# Designing a minibinder against an insect MH2 domain

The target was an MH2 domain-containing protein from Neoptera, with this sequence: MLKTPPPPYSRTNVDRIRPEDRAPSEIPILTRNCYESLTTSGDSQMANPSEWCKLAYWELQERVGPLFPVDSPFINVFGNVSERLDGWSLGELGLQNHKATESVLKTRAKIRLGVTLSRELGGSVWLYNRSDQPVFVSSLYLENGLGGPGPIRVPAEHCLCIHAPGGLQTYGWENFNCQGPMGDPNAIRVSFVKGWGTKYSRRDITSCPCWIEILLAPCR

The starting design was a 65-residue minibinder: MKRIDAEDLLNQKLSLEEFAQMLVKENADEEDLIEYVQEFKEINGGEDLSLEKLKEAIEKAKKEA

Computed backbone of the complex, before any changes:
């Protein structure tokens, strides 16, 4: 049985359900065990047990706006667009950064439809690049799967699994570089438009004009 | 929308023409051309590429777009 990819926009984005993306996204996540493991290892969570991550937006070394908690199966993370989208607008957040350089402004303008982040029933997280620009992603899951450090380029109109909970336990520590740019094993980092690392002039993500962190529960 | 799998991540070599087409599709900034020369070289195992050859490939790709 073929597994359909997660949809580009969730049902919480009321306007657009593409025909080929519709079916499994409407099945409720009833795997009761997933959410227990996400909430038991961290801080007290007076908080919503459905919360699977918090998002942080950065422009270069500047944290822009508050952390954004995500408790839906999908979230759109987008820039300035002509139509109204449900989700998290980096375009609106960017207005708060009065220190924005020309590089930041140019990059922010290219985010447009941005990305959709999706969490599957088993805890896997997918990134869907809805923009016409590349995005660059690093996570411990991706580093362990590739055997080396460095962000992965995700071209326009592509999607990638960026985290799977069981995968980390199947790789030996000594066989993988577990020291990502930020060091937090649960953090996933995404830069819009511009890459970092040995292939680029930007050696670490804090030199990227527009980037986010996905702070997976229970770490935040 | 196309899924990227593990073999796609390992087989990332691109011809100069494919790389230029990608840069045109992404509306890449001309300010970054030196960076793209370096990226091409690393993708292709150190294959030499002059800035002028990259510019020519981009112009050709723009005409075909």
């Amino acid at each position: 049985m073929l597994k359909t990819p997660p949809p580009p926009y969730s049902r919480t984005n009321v306007d657009r359900i593409r025909p080929e993306d519709r079916a499994p996204s409407e099945i409720p996540i009833l795997t009761r065990n997933c959410y227990e493991s996400l909430t038991t290892s961290g801080d007290s969570q007076m908080a919503n047990p459905s919360e699977w991550c918090k998002l942080a937006y950065w422009e270069l070394q500047e944290r822009v706006g508050p952390l954004f908690p995500v408790d839906s199966p999908f979230i759109n993370v987008f820039g300035n667009v002509s139509e109204r989208l449900d989700g998290w607008s980096l375009g609106e957040l960017g207005l708060q950064n009065h220190k924005a350089t020309e590089s930041v402004l140019k990059t922010r303008a290219k985010i447009r439809l941005g990305v959709t982040l999706s969490r599957e029933l088993g805890g896997s997280v997918w990134l869907y690049n809805r923009s016409d620009q590349p995005v660059f992603v690093s996570s411990l899951y991706l580093e362990n799967g590739l055997g080396g450090p460095g962000p992965i380029r995700v071209p326009a109109e592509h999607c990638l699994c960026i985290h799977a909970p069981g995968g980390l336990q199947t790789y030996g520590w000594e066989n993988f570089n577990c020291q990502g740019p930020m060091g937090d094993p649960n953090a996933i980092r995404v830069s819009f438009v511009k890459g970092w690392g040995t292939k680029y002039s930007r050696r670490d993500i804090t030199s990227c004009p527009c980037w986010i962190e996905i702070l997976l529960a229970p770490c935040r | 929308m196309k899924r990227i799998d593990a073999e796609d991540l390992l087989n990332q070599k691109l011809s100069l023409e494919e790389f230029a087409q990608m840069l045109v599709k992404e509306n890449a900034d001309e300010e970054d051309l030196i960076e793209y020369v370096q990226e091409f070289k690393e993708i292709n195992g150190g294959e030499d590429l002059s800035l002028e050859k990259l510019k020519e490939a981009i112009e050709k790709a723009k005409k075909e777009a």

The site combined a strand surface around the target's His158 and Cys159 with a basic region containing Lys194, Arg153 and Arg202, near Tyr200. The binder laid its N-terminal residues along the strand and faced the basic region with acidic side chains from helix 2, helix 3 and the loop between them.

All complexes described here were modeled, and all outcomes are predictions rather than measurements. Each trial was compared with the parent, the best design up to that point. Residues numbered above 100 are the target's; the rest are the binder's unless stated otherwise.

## Trial 1: p.Glu39Lys

The mutation p.Glu39Lys was predicted to weaken binding greatly. In helix 3 of the parent, Glu39 formed a salt bridge with Arg153 and lay against Tyr200, to which it also hydrogen-bonded. The variant could not be placed reliably on the target, probably because lysine set a positive charge beside the arginine.

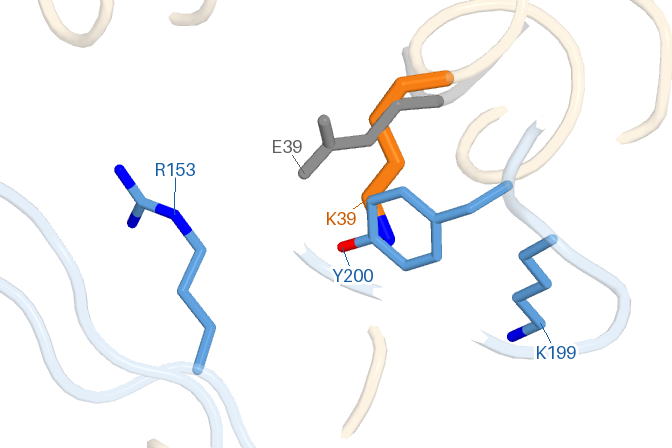
The site of p.Glu39Lys is shown with the old side chain in gray, the new one in orange, and the target's Arg153, Lys199 and Tyr200 in blue. These views use one predicted model apiece and draw its polar contacts as dashes; the text goes by what most predictions agree on, which may be fewer bonds.

## Trial 2: p.Glu26Lys

In helix 2, p.Glu26Lys was computed to be strongly unfavorable. Glu26 had paired with Arg153, rested on Pro134 and hydrogen-bonded to Gln133 through its backbone. Lysine left the binder without a dependable pose, which suggested that a positive charge was poorly tolerated near Arg153.

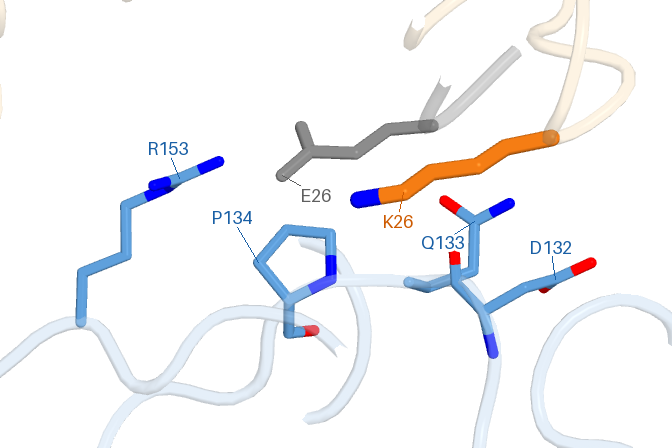
The mutation p.Glu26Lys appears with the target's Gln133, Pro134 and Arg153.

## Trial 3: p.Met22Val, p.Glu35Asn and p.Glu39Ile

A variant carrying p.Met22Val, p.Glu35Asn and p.Glu39Ile was predicted to bind far more weakly. Met22 in helix 2 had touched Arg153, while Glu35 and Glu39 in helix 3 had formed salt bridges with Arg202 and Arg153, respectively. No credible complex emerged. Removing these charges was a plausible cause, but no single mutation could be blamed.

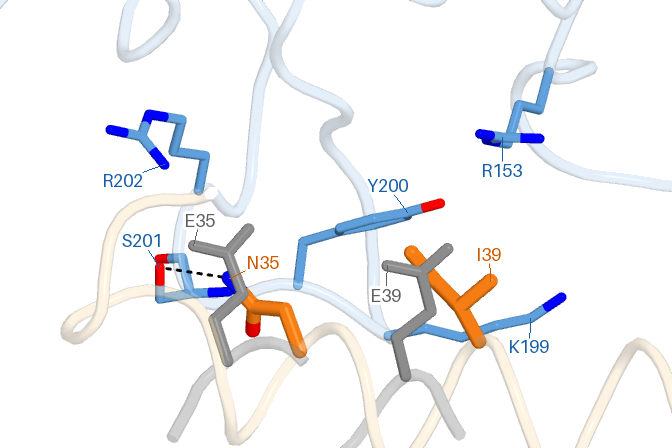
This view shows p.Glu35Asn and p.Glu39Ile with the target's Arg153, Tyr200 and Arg202.

## Trial 4: p.Glu26Ser, p.Asp29Asn and p.Glu39Thr

Together, p.Glu26Ser, p.Asp29Asn and p.Glu39Thr were computed to be highly unfavorable. Neutral side chains replaced the glutamates facing Arg153 and the loop aspartate that had paired with Lys110 and Lys194. The binder's placement became uncertain, perhaps because too little negative charge remained to complement the site. The parent still stood.

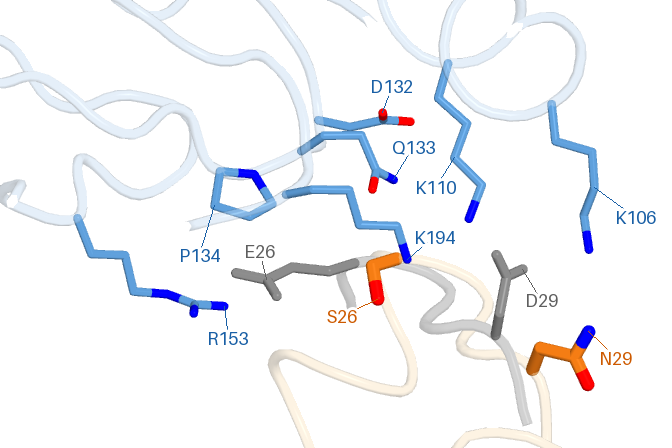
With the variant laid onto the parent's pose, p.Glu26Ser and p.Asp29Asn appear with the target's Lys110, Gln133, Arg153 and Lys194.

## Trial 5: p.Leu10Tyr, p.Glu35Asp and p.Glu42Asn

The combination of p.Leu10Tyr, p.Glu35Asp and p.Glu42Asn was predicted to strengthen binding, and it became the parent. Asp35 kept the glutamate's contact with Tyr200 and salt bridge to Arg202, and added hydrogen bonds to the backbone and side chain of Ser201. Further along helix 3, Asn42 hydrogen-bonded to Tyr200, whereas Glu42 had leaned on Lys199. Tyr10 in helix 1 only grazed Leu146, as leucine had.

Elsewhere, Asp32 settled against Lys194 and Gln38 against Tyr200, while Glu31 lost its salt bridge to Lys106. The shorter acid's fit at Ser201 was an attractive explanation for the gain, although the trial did not isolate it.

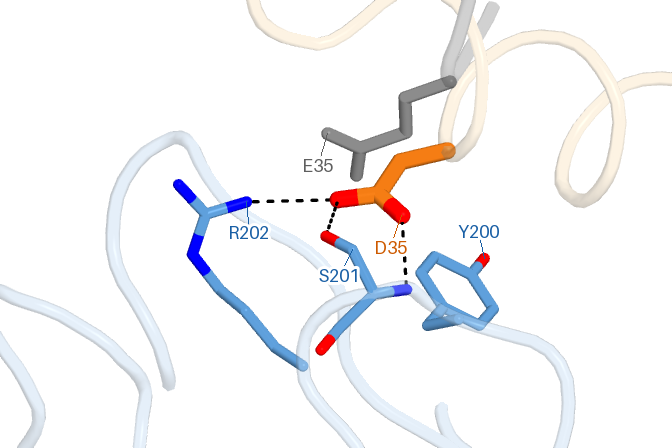
The mutation p.Glu35Asp is shown with the target's Tyr200, Ser201 and Arg202.

## Trial 6: p.Arg3Phe, p.Glu26Asn and p.Asp32Arg

Introducing p.Arg3Phe, p.Glu26Asn and p.Asp32Arg was predicted to weaken binding severely. In the parent, Arg3 lay against Trp126 and Cys159, Glu26 paired with Arg153, and the loop residue Asp32 bridged Lys194 and Arg202. The variant had no trustworthy pose. An arginine between those last basic residues might have been repelled, though the other mutations could also have contributed.

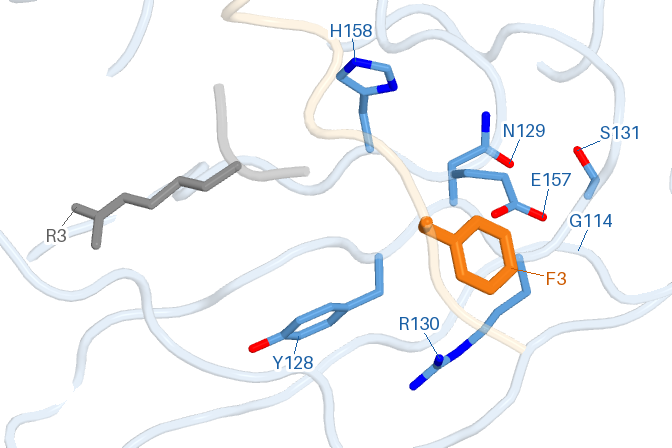
With the variant laid onto the parent's pose, p.Arg3Phe appears with the target's Tyr128, Arg130, Glu157 and His158.

## Trial 7: p.Met1Phe, p.Glu26Ser and p.Gln38Glu

With p.Met1Phe, p.Glu26Ser and p.Gln38Glu, the binder was predicted to bind much more weakly. Met1 had nestled among Tyr128, Arg130, Glu157, His158 and Cys159, and Gln38 in helix 3 had rested on Lys199 and Tyr200. The model found no convincing placement. A rigid ring might have fitted poorly where flexible methionine sat, or serine might have been too short beside the Gln133 loop.

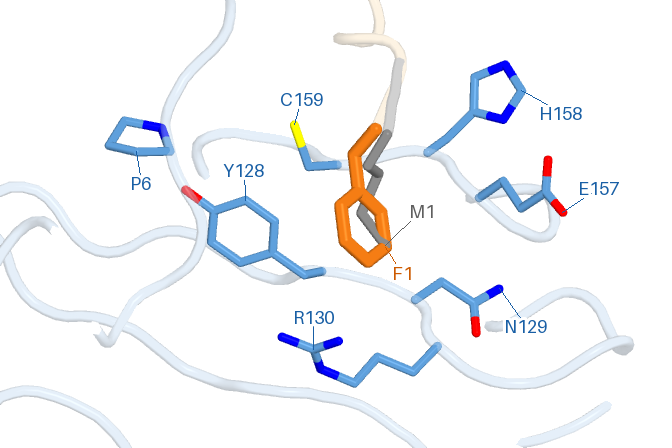
This close-up shows p.Met1Phe with the target's Tyr128, Arg130, Glu157, His158 and Cys159.

## Trial 8: p.Asp32Glu

The mutation p.Asp32Glu was computed to be very unfavorable. Asp32 had formed salt bridges with Lys194 and Arg202, but Glu32 made no lasting contact with the target. The pose shifted: Asn42 met Lys199 and Ile43 met Tyr200, while Met22 left Arg153 and Glu26 left Gln133 and Pro134. Because the charge was unchanged, side-chain length appeared to matter in this loop.

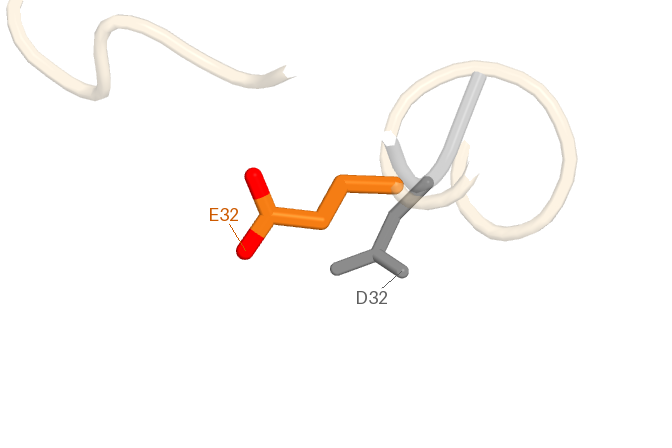
The mutation p.Asp32Glu is shown with the parent laid onto the new pose and no target residue close enough to draw.

## Trial 9: p.Ile4Leu

Near the N-terminus, p.Ile4Leu was predicted to leave binding about the same, so the parent was retained. Leucine kept the backbone hydrogen bond with Cys159 and the contacts with Val154 and His158, but lost Leu160. Asn42 also lost its hydrogen bond to Tyr200. The backbone pairing and a hydrophobic side chain seemed to matter more than the exact branching.

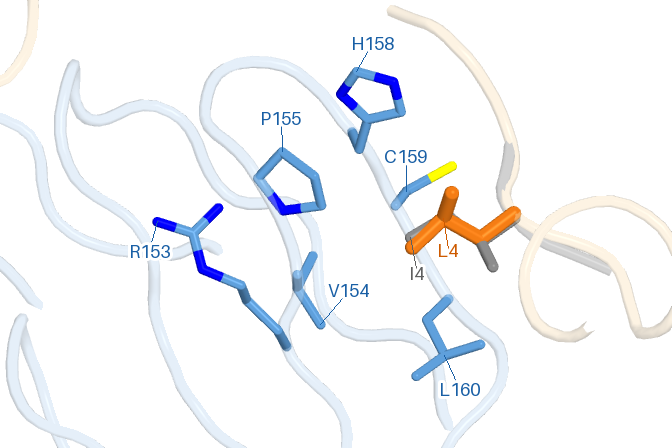
The mutation p.Ile4Leu appears with the target's Val154, His158, Cys159 and Leu160.

## Trial 10: p.Glu26Gln

The p.Glu26Gln variant was predicted to bind more tightly and became the parent. Gln26 kept the backbone hydrogen bond to Gln133 and now lay against that residue, giving up Pro134 and the salt bridge with Arg153. As the pose shifted, Leu9 left Leu146, Asp35 drew back slightly from Ser201, and Asn42 lost its hydrogen bond to Tyr200.

These mostly lost contacts did not readily explain the gain. The salt bridge was evidently dispensable, so lysine's earlier result more likely reflected its positive charge than the missing acid.

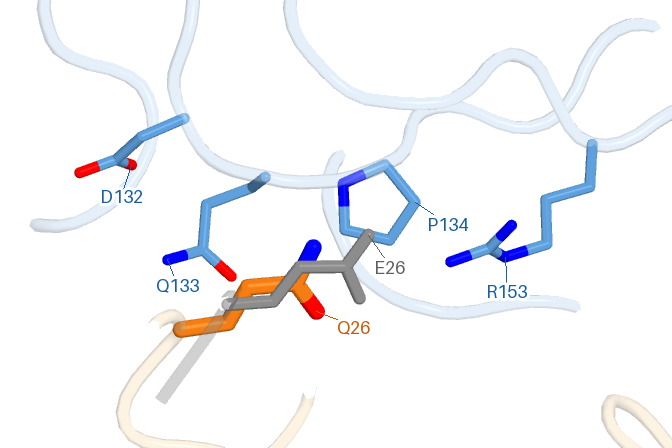
This view shows p.Glu26Gln with the target's Asp132, Gln133, Pro134 and Arg153.

## Trial 11: p.Ile4Leu

On the new parent, p.Ile4Leu was computed to be roughly neutral and was not kept. Leucine preserved the Cys159 backbone bond and the His158 contact but lost Val154, Pro155 and Leu160. The exact side-chain fit again appeared secondary.

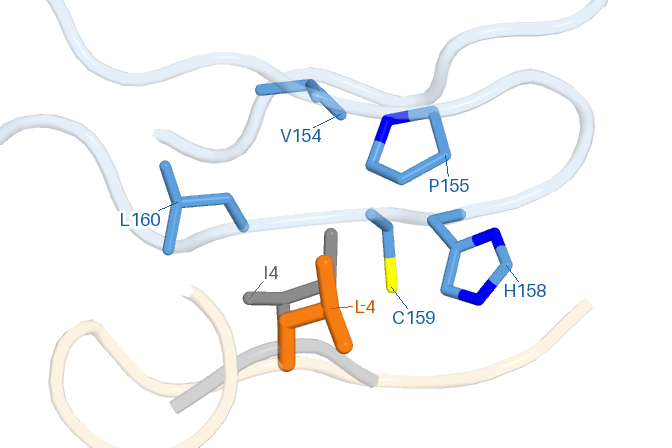
The mutation p.Ile4Leu is shown with the target's Val154, Pro155, His158, Cys159 and Leu160.

## Trial 12: p.Asp35Gln

The helix 3 mutation p.Asp35Gln was predicted to weaken binding sharply. Glutamine still hydrogen-bonded to the Ser201 side chain, but lost the bond to its backbone, the Tyr200 contact and the Arg202 salt bridge. The pose moved, and Gln38 also left Tyr200. A longer, neutral amide apparently could not replace a compact acid here.

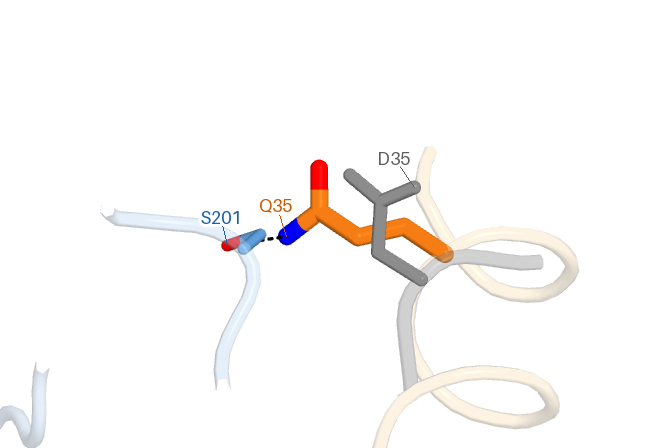
With the parent laid onto the new pose, p.Asp35Gln appears with the target's Ser201.

## Trial 13: p.Lys2Thr, p.Arg3Phe and p.Asp35Glu

Combining p.Lys2Thr, p.Arg3Phe and p.Asp35Glu was computed to be strongly unfavorable. The binder adopted a different pose. Thr2 merely brushed Glu157, without Lys2's His158 contact or backbone bond to Cys159. Phe3 left Trp126 for the pocket that Met1 had occupied, suggesting that the N-terminus had slipped out of register. Glu35 retained Tyr200 and Arg202 but lost the hydrogen bonds to Ser201. Either region could have accounted for the result.

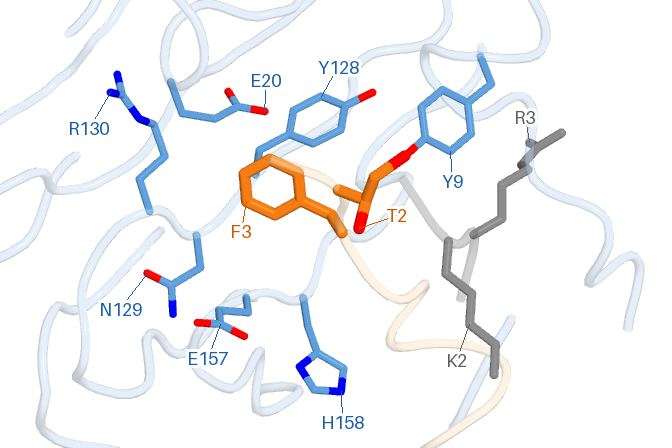
With the parent laid onto the new pose, p.Arg3Phe and p.Lys2Thr appear with the target's Tyr128, Arg130, Glu157 and His158.

## Trial 14: p.Leu9Ala

In helix 1, p.Leu9Ala was predicted to weaken binding greatly. Leu9 had no persistent target contact in this parent, yet the alanine variant could not be positioned reliably. The contacts offered no explanation; the leucine may have supported the binder's own fold.

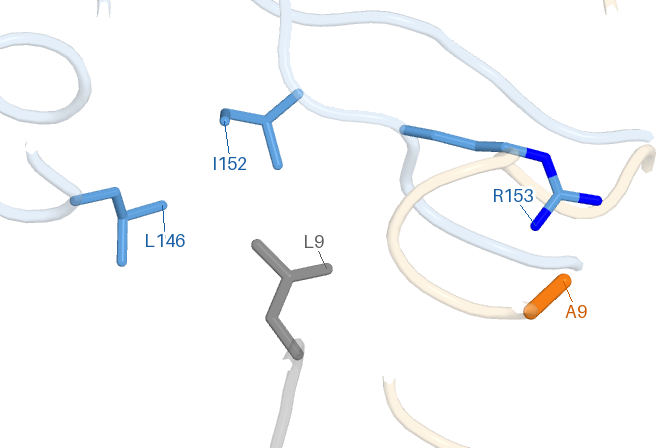
With the variant laid onto the parent's pose, p.Leu9Ala appears with the target's Leu146, Ile152 and Arg153.

## Trial 15: p.Met22Phe

The p.Met22Phe variant was predicted to bind more weakly. Met22 in helix 2 had only skimmed Arg153, and phenylalanine found no steady partner. The pose shifted, bringing Asp35 closer against Ser201. The contacts explained little, though the bulkier ring might have disturbed how the helix sat.

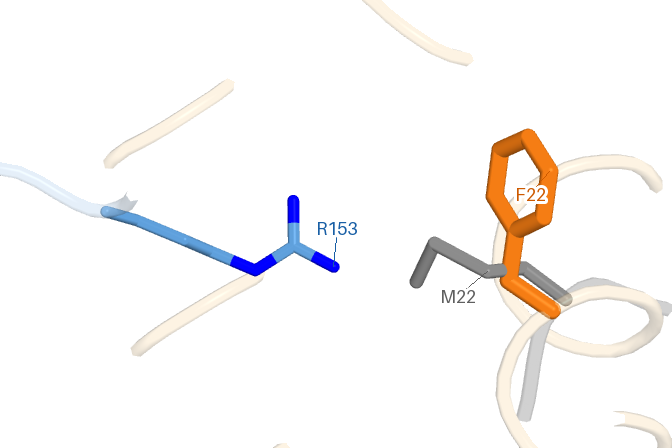
The mutation p.Met22Phe is shown with the target's Arg153.

## Trial 16: p.Asn42Glu

The mutation p.Asn42Glu was computed to be favorable and was kept. Asn42 had hardly reached Tyr200, whereas glutamate, in a shifted pose, lay against the ring and hydrogen-bonded to it. Its greater length and ability to accept a bond from the tyrosine hydroxyl probably helped. This restored the starting residue, suggesting that asparagine had not driven the gain in trial 5.

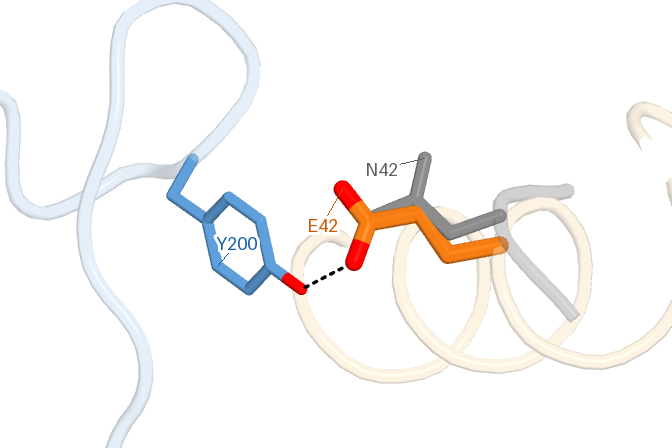
This close-up shows p.Asn42Glu with the target's Tyr200.

## What the target wants from a binder

The best design came from trial 16: MKRIDAEDLYNQKLSLEEFAQMLVKQNADEEDLIDYVQEFKEINGGEDLSLEKLKEAIEKAKKEA

It differed from the start by p.Leu10Tyr, p.Glu26Gln and p.Glu35Asp, and was predicted to bind far more tightly, with a confidently modeled interface.

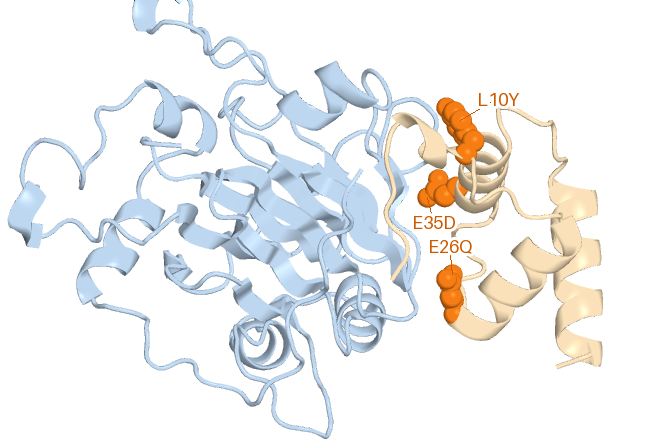
The whole final complex shows the target in pale blue, the binder in pale orange and the side chains that differ from the start as orange spheres.

The predictions favored an N-terminus paired backbone to backbone with Glu157 and Cys159, with Met1 in the pocket by Tyr128 and either isoleucine or leucine at position 4. At position 26, they favored neutral glutamine beside Asp132 and Gln133.

Across the basic region, they favored acids of suitable length: short Asp32 at Lys194 and Arg202, short Asp35 at Ser201 and Arg202, Glu39 at Arg153, and Glu42 reaching Tyr200. Asp29 and Gln38 also contributed contacts but were never changed alone, and Tyr10's contribution remained unresolved.

The changes to avoid, according to these models, were lysine at 26 or 39, glutamate at 32, glutamine at 35, phenylalanine at 22 and alanine at 9.